The target is a DUF4160 domain-containing protein from Gammaproteobacteria, and the sequence used may represent one domain of it. The site spans a helical stretch and the largely loop segment preceding it. The binder is a 118-residue nanobody (VHH).

Target sequence: MPASIVSPPVFLSSAMVALVQWLHYTVPMPTISRLQNCTITMYAADHQPPHFHVRMRDGREALIVIDTLSVLSGSIKPRELAEALAWAGANIPTLTAKWQELNP

Starting nanobody: QVQLVQSGGGLVQAGGSLRLSCAASVRDVSILVMGWYRQAPGKQRELVADILFLGNTDYADSGKGRFTISRDNAKNTVYLQMNRLKPEDTAVYYCHAIVFGSSLSDAWGQGTQVTVSS

Predicted complex (target, then binder):
């Protein structure tokens, strides 16, 4: 019987893709979305609970819990967070999936 | 759709206290931020304090330590407690909300006069 058609092991191909994705997402400030006034970013190998980062152009940052949209920490003022929270509320599945990808 | 109805305000002597209230009626929108701005004669409207629906606050320096913003989510109402009032606090105070429906938008209350006599 010919063994001439053997796909690459799916595990090795999937692991290489995941590793490259994780390495790119651990490079400074991987961006999930660019909004008018801020960016939404997420780090690999980050601490619990599942969260994302809101980053202002002037470097201020806040950490937001994905499933509650509560502020873990940060100095961004309430009215400056409105755009990020509006976007996040409409994109919880995207944020949850990205967290799982980056923090298995 | 949001309406903001303010109550409170009035005339008070310096050193006194007032509590402002703002009740929100909403339909088909979420309230993200509520707060107060004020406008004194001859000045631009300025932030006094605001609060996220989930509790984080910001205060302008002019009222920091004297003013406290709080909320009652069951009543969709925010409060501004103003203590140790000064004549410089005399202004029209406006409730403000940032809401999200299909897009972000602002809503404003009708305004209430606060007058602090020396």

Numbering is sequential along each chain and follows no antibody scheme. All structures are modelled, and every effect on binding is computed from them rather than measured. Each round applies its edits to the working design, the best so far. Edited residues always belong to the binder.

Round 1 makes L54→D in CDR2, with I98→T and L104→A in CDR3. L54 rests on target S70, I98 on target R79 and A82, and L104 on target A82, E83 and A86. On this prediction, the edits would make binding much weaker. D54 adds a hydrogen bond to the target's V71 backbone, but T98 loses R79 and A104 only grazes A86. Reduced hydrophobic cover of the helix may outweigh the new bond.

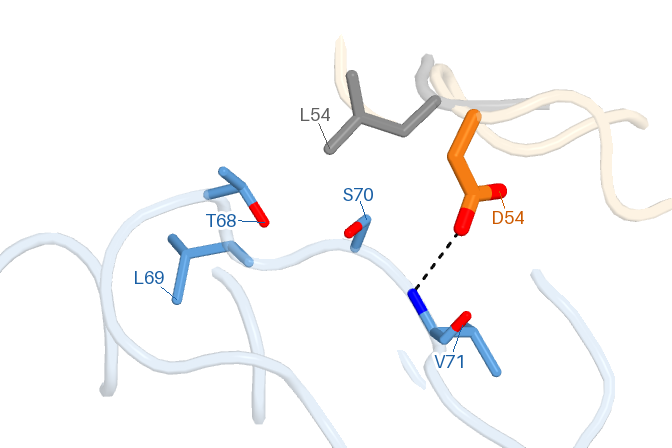
L54→D beside target T68, L69, S70 and V71, with the old side chain gray, the new one orange and target residues blue. Only one of the repeated predictions is pictured each time, with dashes for its possible hydrogen bonds; the text goes by what most predictions agree on, which may be fewer bonds.

Round 2 combines I31→V in CDR1 with L52→N in CDR2. I31 has no stable target contact, while L52 lies against target P78 and L81. The expectation is that the pair weakens binding. V31 remains off the target, and N52 keeps P78 but loses L81. A polar amide probably suits this nonpolar patch poorly.

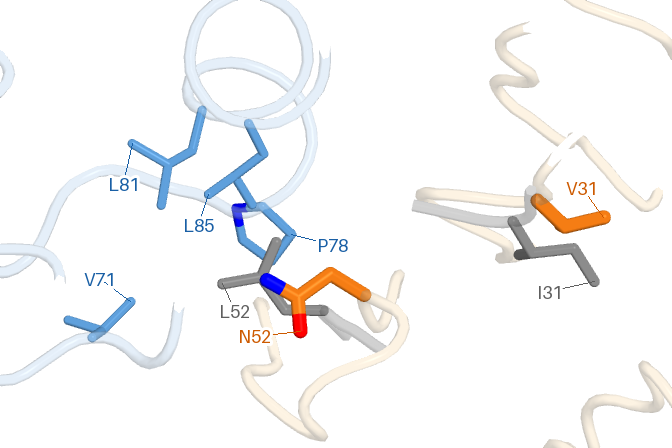
L52→N and I31→V, with target V71, P78, L81 and L85.

Round 3 pairs L52→I with F100→Y in CDR3. L52 touches target P78 and L81, and F100 touches target A86. Owing to these edits, the modelled complex weakens sharply. I52 trades L81 for L85, Y100 stays on A86, and binder L104 loses target A82. These modest shifts do not explain so large a decline.

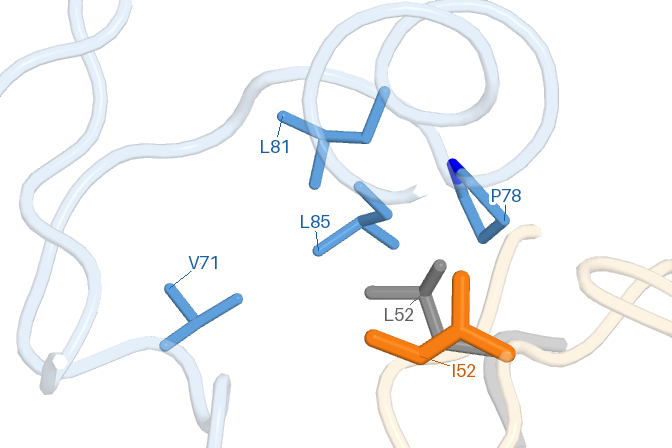
L52→I beside target V71, P78, L81 and L85.

Round 4 makes L32→F in CDR1, with D50→W and L52→V in CDR2. L32 meets target A82 and A86, D50 meets P78, and L52 meets P78 and L81. Predicted affinity shows a steep decline from the working design. The variant cannot be placed reliably on the target. Two new aromatic rings may crowd the helix, although no edit is tested alone.

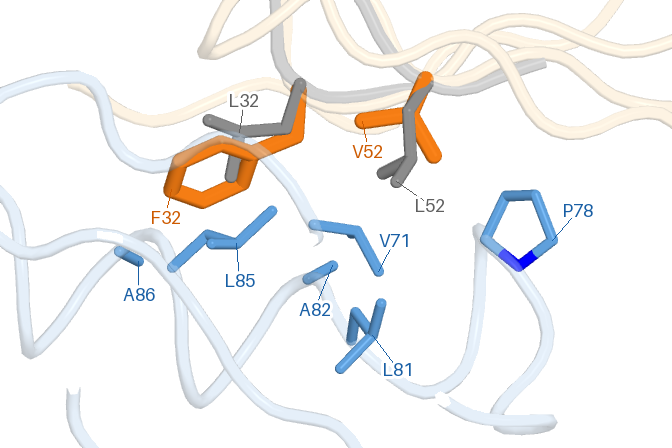
L32→F and L52→V overlaid on the working design's pose, with target P78, L81, A82, L85 and A86.

Round 5 introduces L52→Y and L104→E. L52 sits against target P78 and L81, and L104 against A82, E83 and A86. With these edits, the nanobody likely ranks far below the working design as a binder. No dependable pose emerges. Tyrosine may be too bulky here, and glutamate could be repelled by target E83.

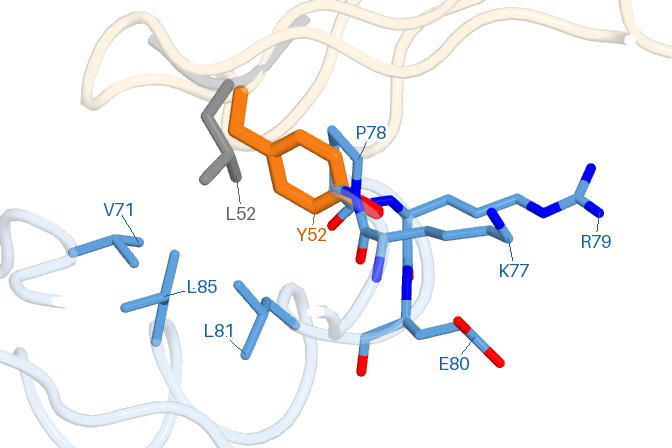
L52→Y overlaid on the working design's pose, near target V71, P78, L81 and L85.

Round 6 makes L32→V and D50→N, where L32 covers target A82 and A86 and D50 adjoins target P78. On this prediction, the pair would weaken binding greatly. The binding mode becomes uncertain. Valine may fall short of the alanines, while asparagine removes a negative charge near target K77 and R79.

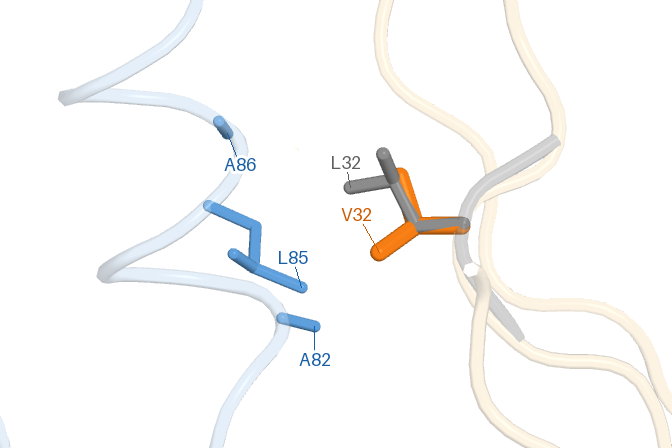
L32→V overlaid on the working design's pose, with target A82, L85 and A86.

Round 7 combines L52→F with F100→A. The leucine contacts target P78 and L81, and the phenylalanine contacts A86. The pair is expected to weaken binding severely. Modelling settles on no clear arrangement, perhaps because bulk is added against P78 while cover is removed from A86.

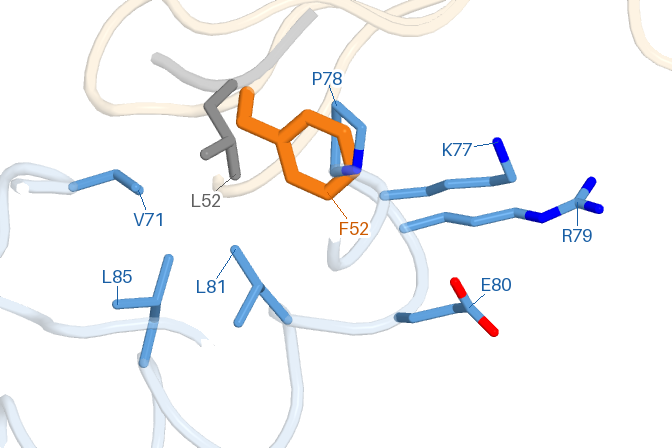
L52→F overlaid on the working design's pose, near target V71, P78, L81 and L85.

Round 8 makes L54→S and I98→P. L54 touches target S70, and I98 touches R79 and A82. As a result, the computed complex is much weaker. S54 retains S70, but P98 keeps only A82, and neighbouring contacts rearrange. Proline, which restricts the backbone and lacks an amide hydrogen, may distort the base of CDR3.

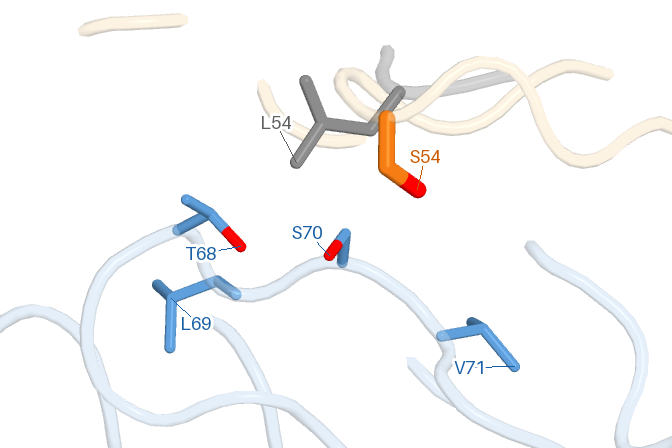
L54→S beside target T68, L69, S70 and V71.

Round 9 pairs V33→P in CDR1 with L52→Y. V33 lies against target P78 and R79, and L52 against P78 and L81. The affinity prediction is a large decline from the working design. No trustworthy pose is found. Both edits alter the surface that receives P78, so either could be responsible.

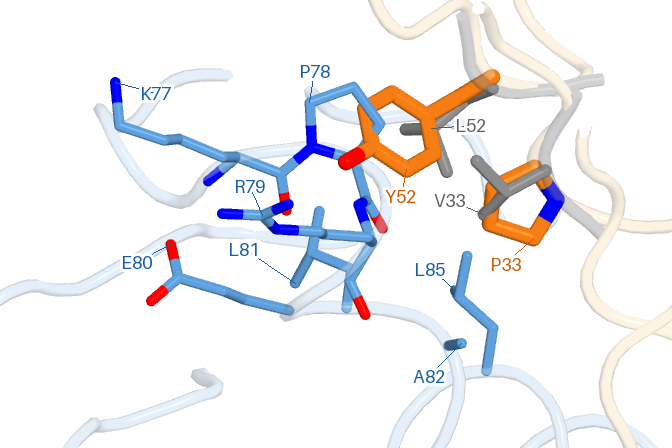
L52→Y and V33→P overlaid on the working design's pose, near target P78, R79, L81 and A82.

Round 10 introduces L32→M and I98→T. L32 contacts target A82 and A86, and I98 contacts R79 and A82. With this pair, the binder is predicted to fall far below the working design. Its placement is unresolved. A flexible methionine and a smaller, polar threonine may together fit less snugly around A82.

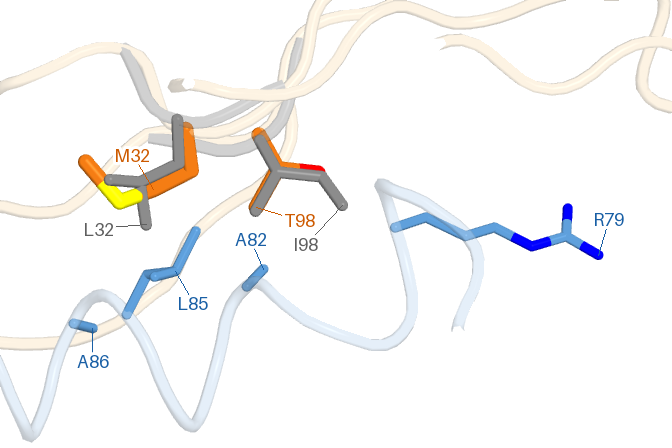
L32→M and I98→T overlaid on the working design's pose, with target R79, A82, L85 and A86.

Round 11 makes L54→H, F100→I and, in CDR3, S102→R. L54 rests on target S70 and F100 on A86, while S102 has no lasting contact. On this prediction, the edits would make binding stronger, and all three are carried forward. H54 keeps S70 and hydrogen bonds to the target's T68 backbone. I100 stays on A86, R102 remains free of the target, and binder L52 shifts from target L81 to L85. A polar partner for the loop backbone plausibly helps, but its share cannot be separated.

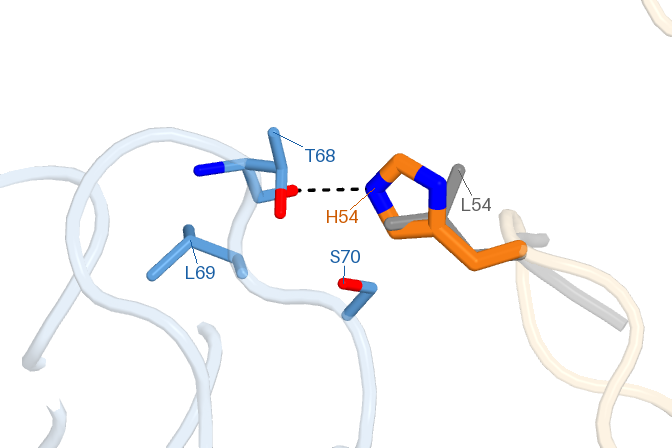
L54→H beside target T68, L69 and S70.

Round 12 combines L32→N, T57→K in CDR2, and L104→V. L32 covers target A82 and A86, T57 only brushes P78, and L104 touches A82 and E83. The expected effect is much weaker binding. The model yields no reliable pose. Asparagine places a polar group against two methyl side chains, and valine shortens another contact with the helix, either of which could matter.

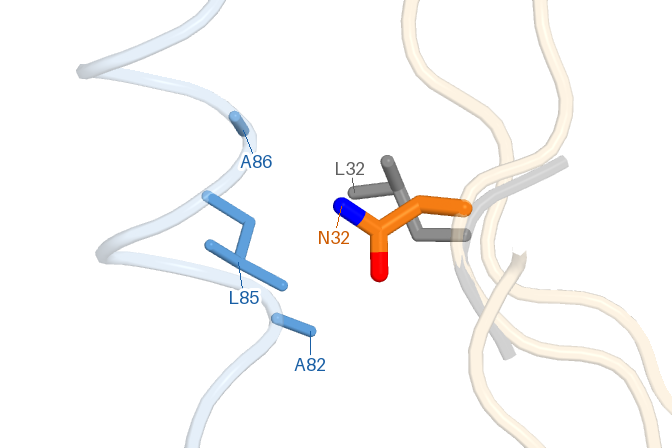
L32→N with target A82, L85 and A86.

Round 13 makes S30→R in CDR1 and N56→Y in CDR2. S30 has no persistent contact, and N56 touches only target V71. Owing to these edits, the modelled complex strengthens, and both enter the working design. Y56 spreads across target V71, I76, P78 and L81 and hydrogen bonds to the backbone of G74 and I76. Binder D50 gains a hydrogen bond to the R79 backbone, whereas R30 merely skims G89. The tyrosine probably contributes most, since it supplies both a broad nonpolar face and a hydroxyl where loop meets helix.

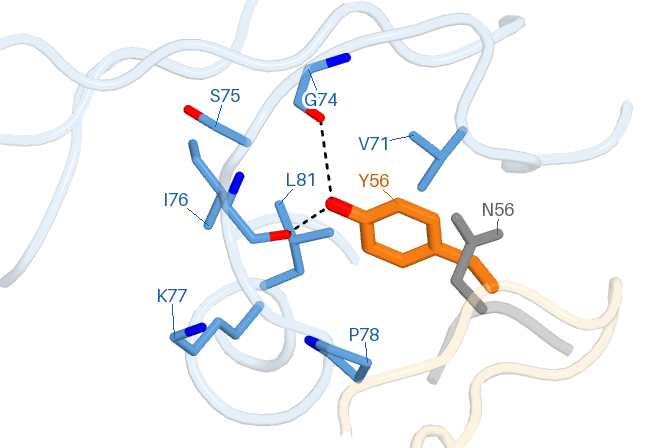
N56→Y among target V71, G74, I76, P78 and L81.

Round 14 pairs Y56→F with D58→P in CDR2. Y56 makes the contacts just described, and D58 lies against target K77 and P78, forming salt bridges with K77 and R79. Computed affinity drops far below that of the working design. The pose shifts, and neither new residue stays in contact with the target. Losing the hydroxyl and the charge together probably releases this side of the interface.

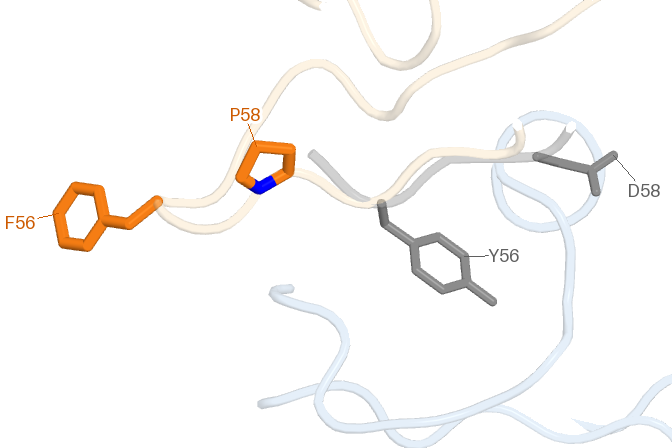
Y56→F and D58→P, with the earlier binder overlaid on the variant's pose and no target residue near enough to draw.

Round 15 makes D50→Y and L52→F. D50 now touches target P78 and engages R79 through a salt bridge and a backbone hydrogen bond, while L52 meets P78 and L85. With these edits, the nanobody likely binds far less well than the working design. No credible pose is obtained. The lost charge and the two rings beside P78 are both plausible causes.

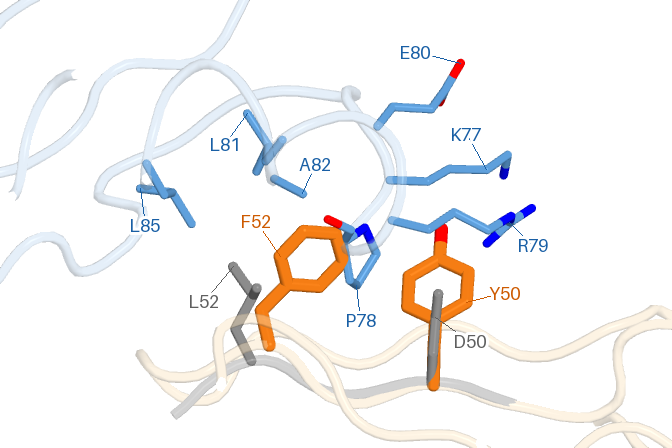
L52→F and D50→Y overlaid on the working design's pose, near target P78, R79, L81 and L85.

Round 16 makes D50→N and L52→F, again replacing the aspartate at target P78 and R79 and the leucine at P78 and L85. On this prediction, binding would be much weaker. The pose is again uncertain. Asparagine is close to aspartate in size, so bulk at position 50 is not required for the decline, leaving the lost charge or F52 as likely causes.

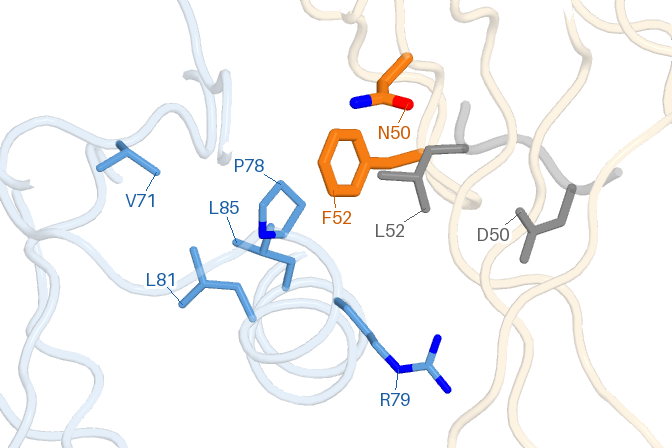
L52→F and D50→N, with target V71, P78, R79, L81 and L85.

Round 17 introduces Y56→H, I100→Y and L104→I. Y56 spans target V71, I76, P78 and L81 and bonds to the G74 and I76 backbone. I100 touches A86, and L104 touches A82, E83 and A86. The edits are expected to weaken binding. H56 retains V71, P78 and the I76 hydrogen bond, but loses L81, the G74 bond and the packing against I76. Y100 stays on A86, and I104 loses A82. The smaller ring at 56 probably fills its site less well, though the CDR3 edits may contribute.

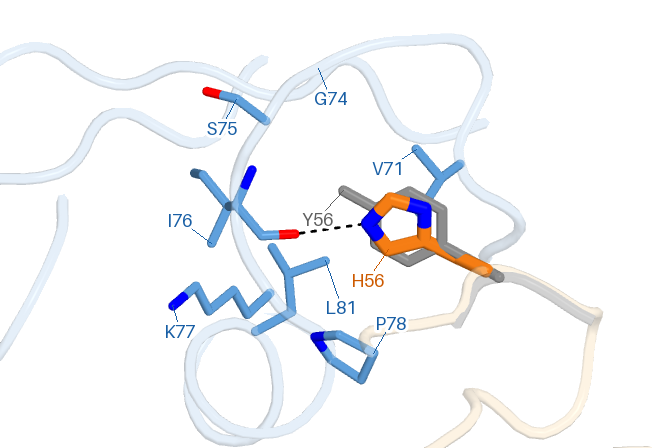
Y56→H among target V71, G74, I76, P78 and L81.

Round 18 combines L52→V with H54→S. L52 contacts target P78 and L85, and H54 touches S70 and bonds to the T68 backbone. With this pair in place, the modelled complex strengthens, and both edits are kept. V52 preserves the leucine's contacts, and S54 holds S70 while bonding to the L69 backbone instead. Binder F53 gains target L69 and binder L32 gains L85, although the backbone bonds from D50 to R79 and Y56 to G74 disappear. Smaller side chains may let CDR2 seat more closely. Both residues appear in the much weaker variants of rounds 4 and 8, so the accompanying edits or the background probably matter.

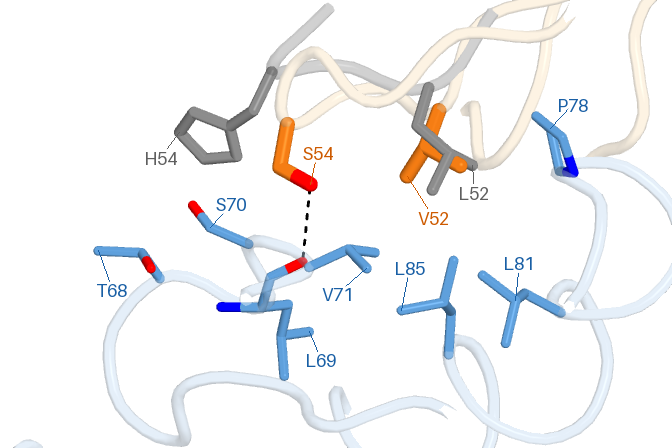
H54→S and L52→V, with target T68, L69, S70, P78, L81 and L85.

The round 18 design is the best overall. It has a confidently modelled interface and is predicted to bind far better than the start, from which it differs by S30→R, L52→V, L54→S, N56→Y, F100→I and S102→R.

Final nanobody: QVQLVQSGGGLVQAGGSLRLSCAASVRDVRILVMGWYRQAPGKQRELVADIVFSGYTDYADSGKGRFTISRDNAKNTVYLQMNRLKPEDTAVYYCHAIVIGRSLSDAWGQGTQVTVSS

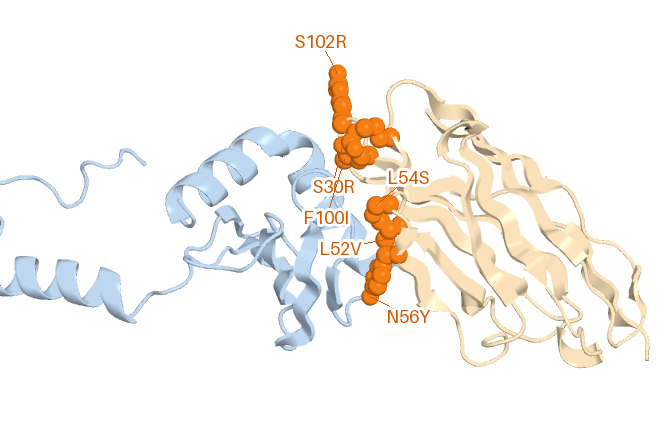
The whole final complex, with the target pale blue, the binder pale orange and the side chains that differ from the start as orange spheres.

The predictions favor an aliphatic surface against the target helix, with binder L32, I98, I100 and L104 covering A82, A86 and their neighbours. Around target P78, they favor V33 and a compact hydrophobic residue at binder position 52, together with aspartates at 50 and 58 near the basic K77 and R79. Along the target loop, they favor tyrosine at 56, reaching V71, I76, P78 and L81, with F53 against L69 and an uncharged hydrogen-bonding residue at 54. The arginines at 30 and 102 have no clear interface role.

Because edits always come in groups, the cautions concern combinations. Predicted binding falls in every variant that replaces binder L32, D50, I98 or L104, puts an aromatic or polar residue at 52, puts tyrosine at 100, removes Y56, or introduces proline at 33, 58 or 98. The predictions therefore favor preserving the helix contacts and adding new ones along the loop.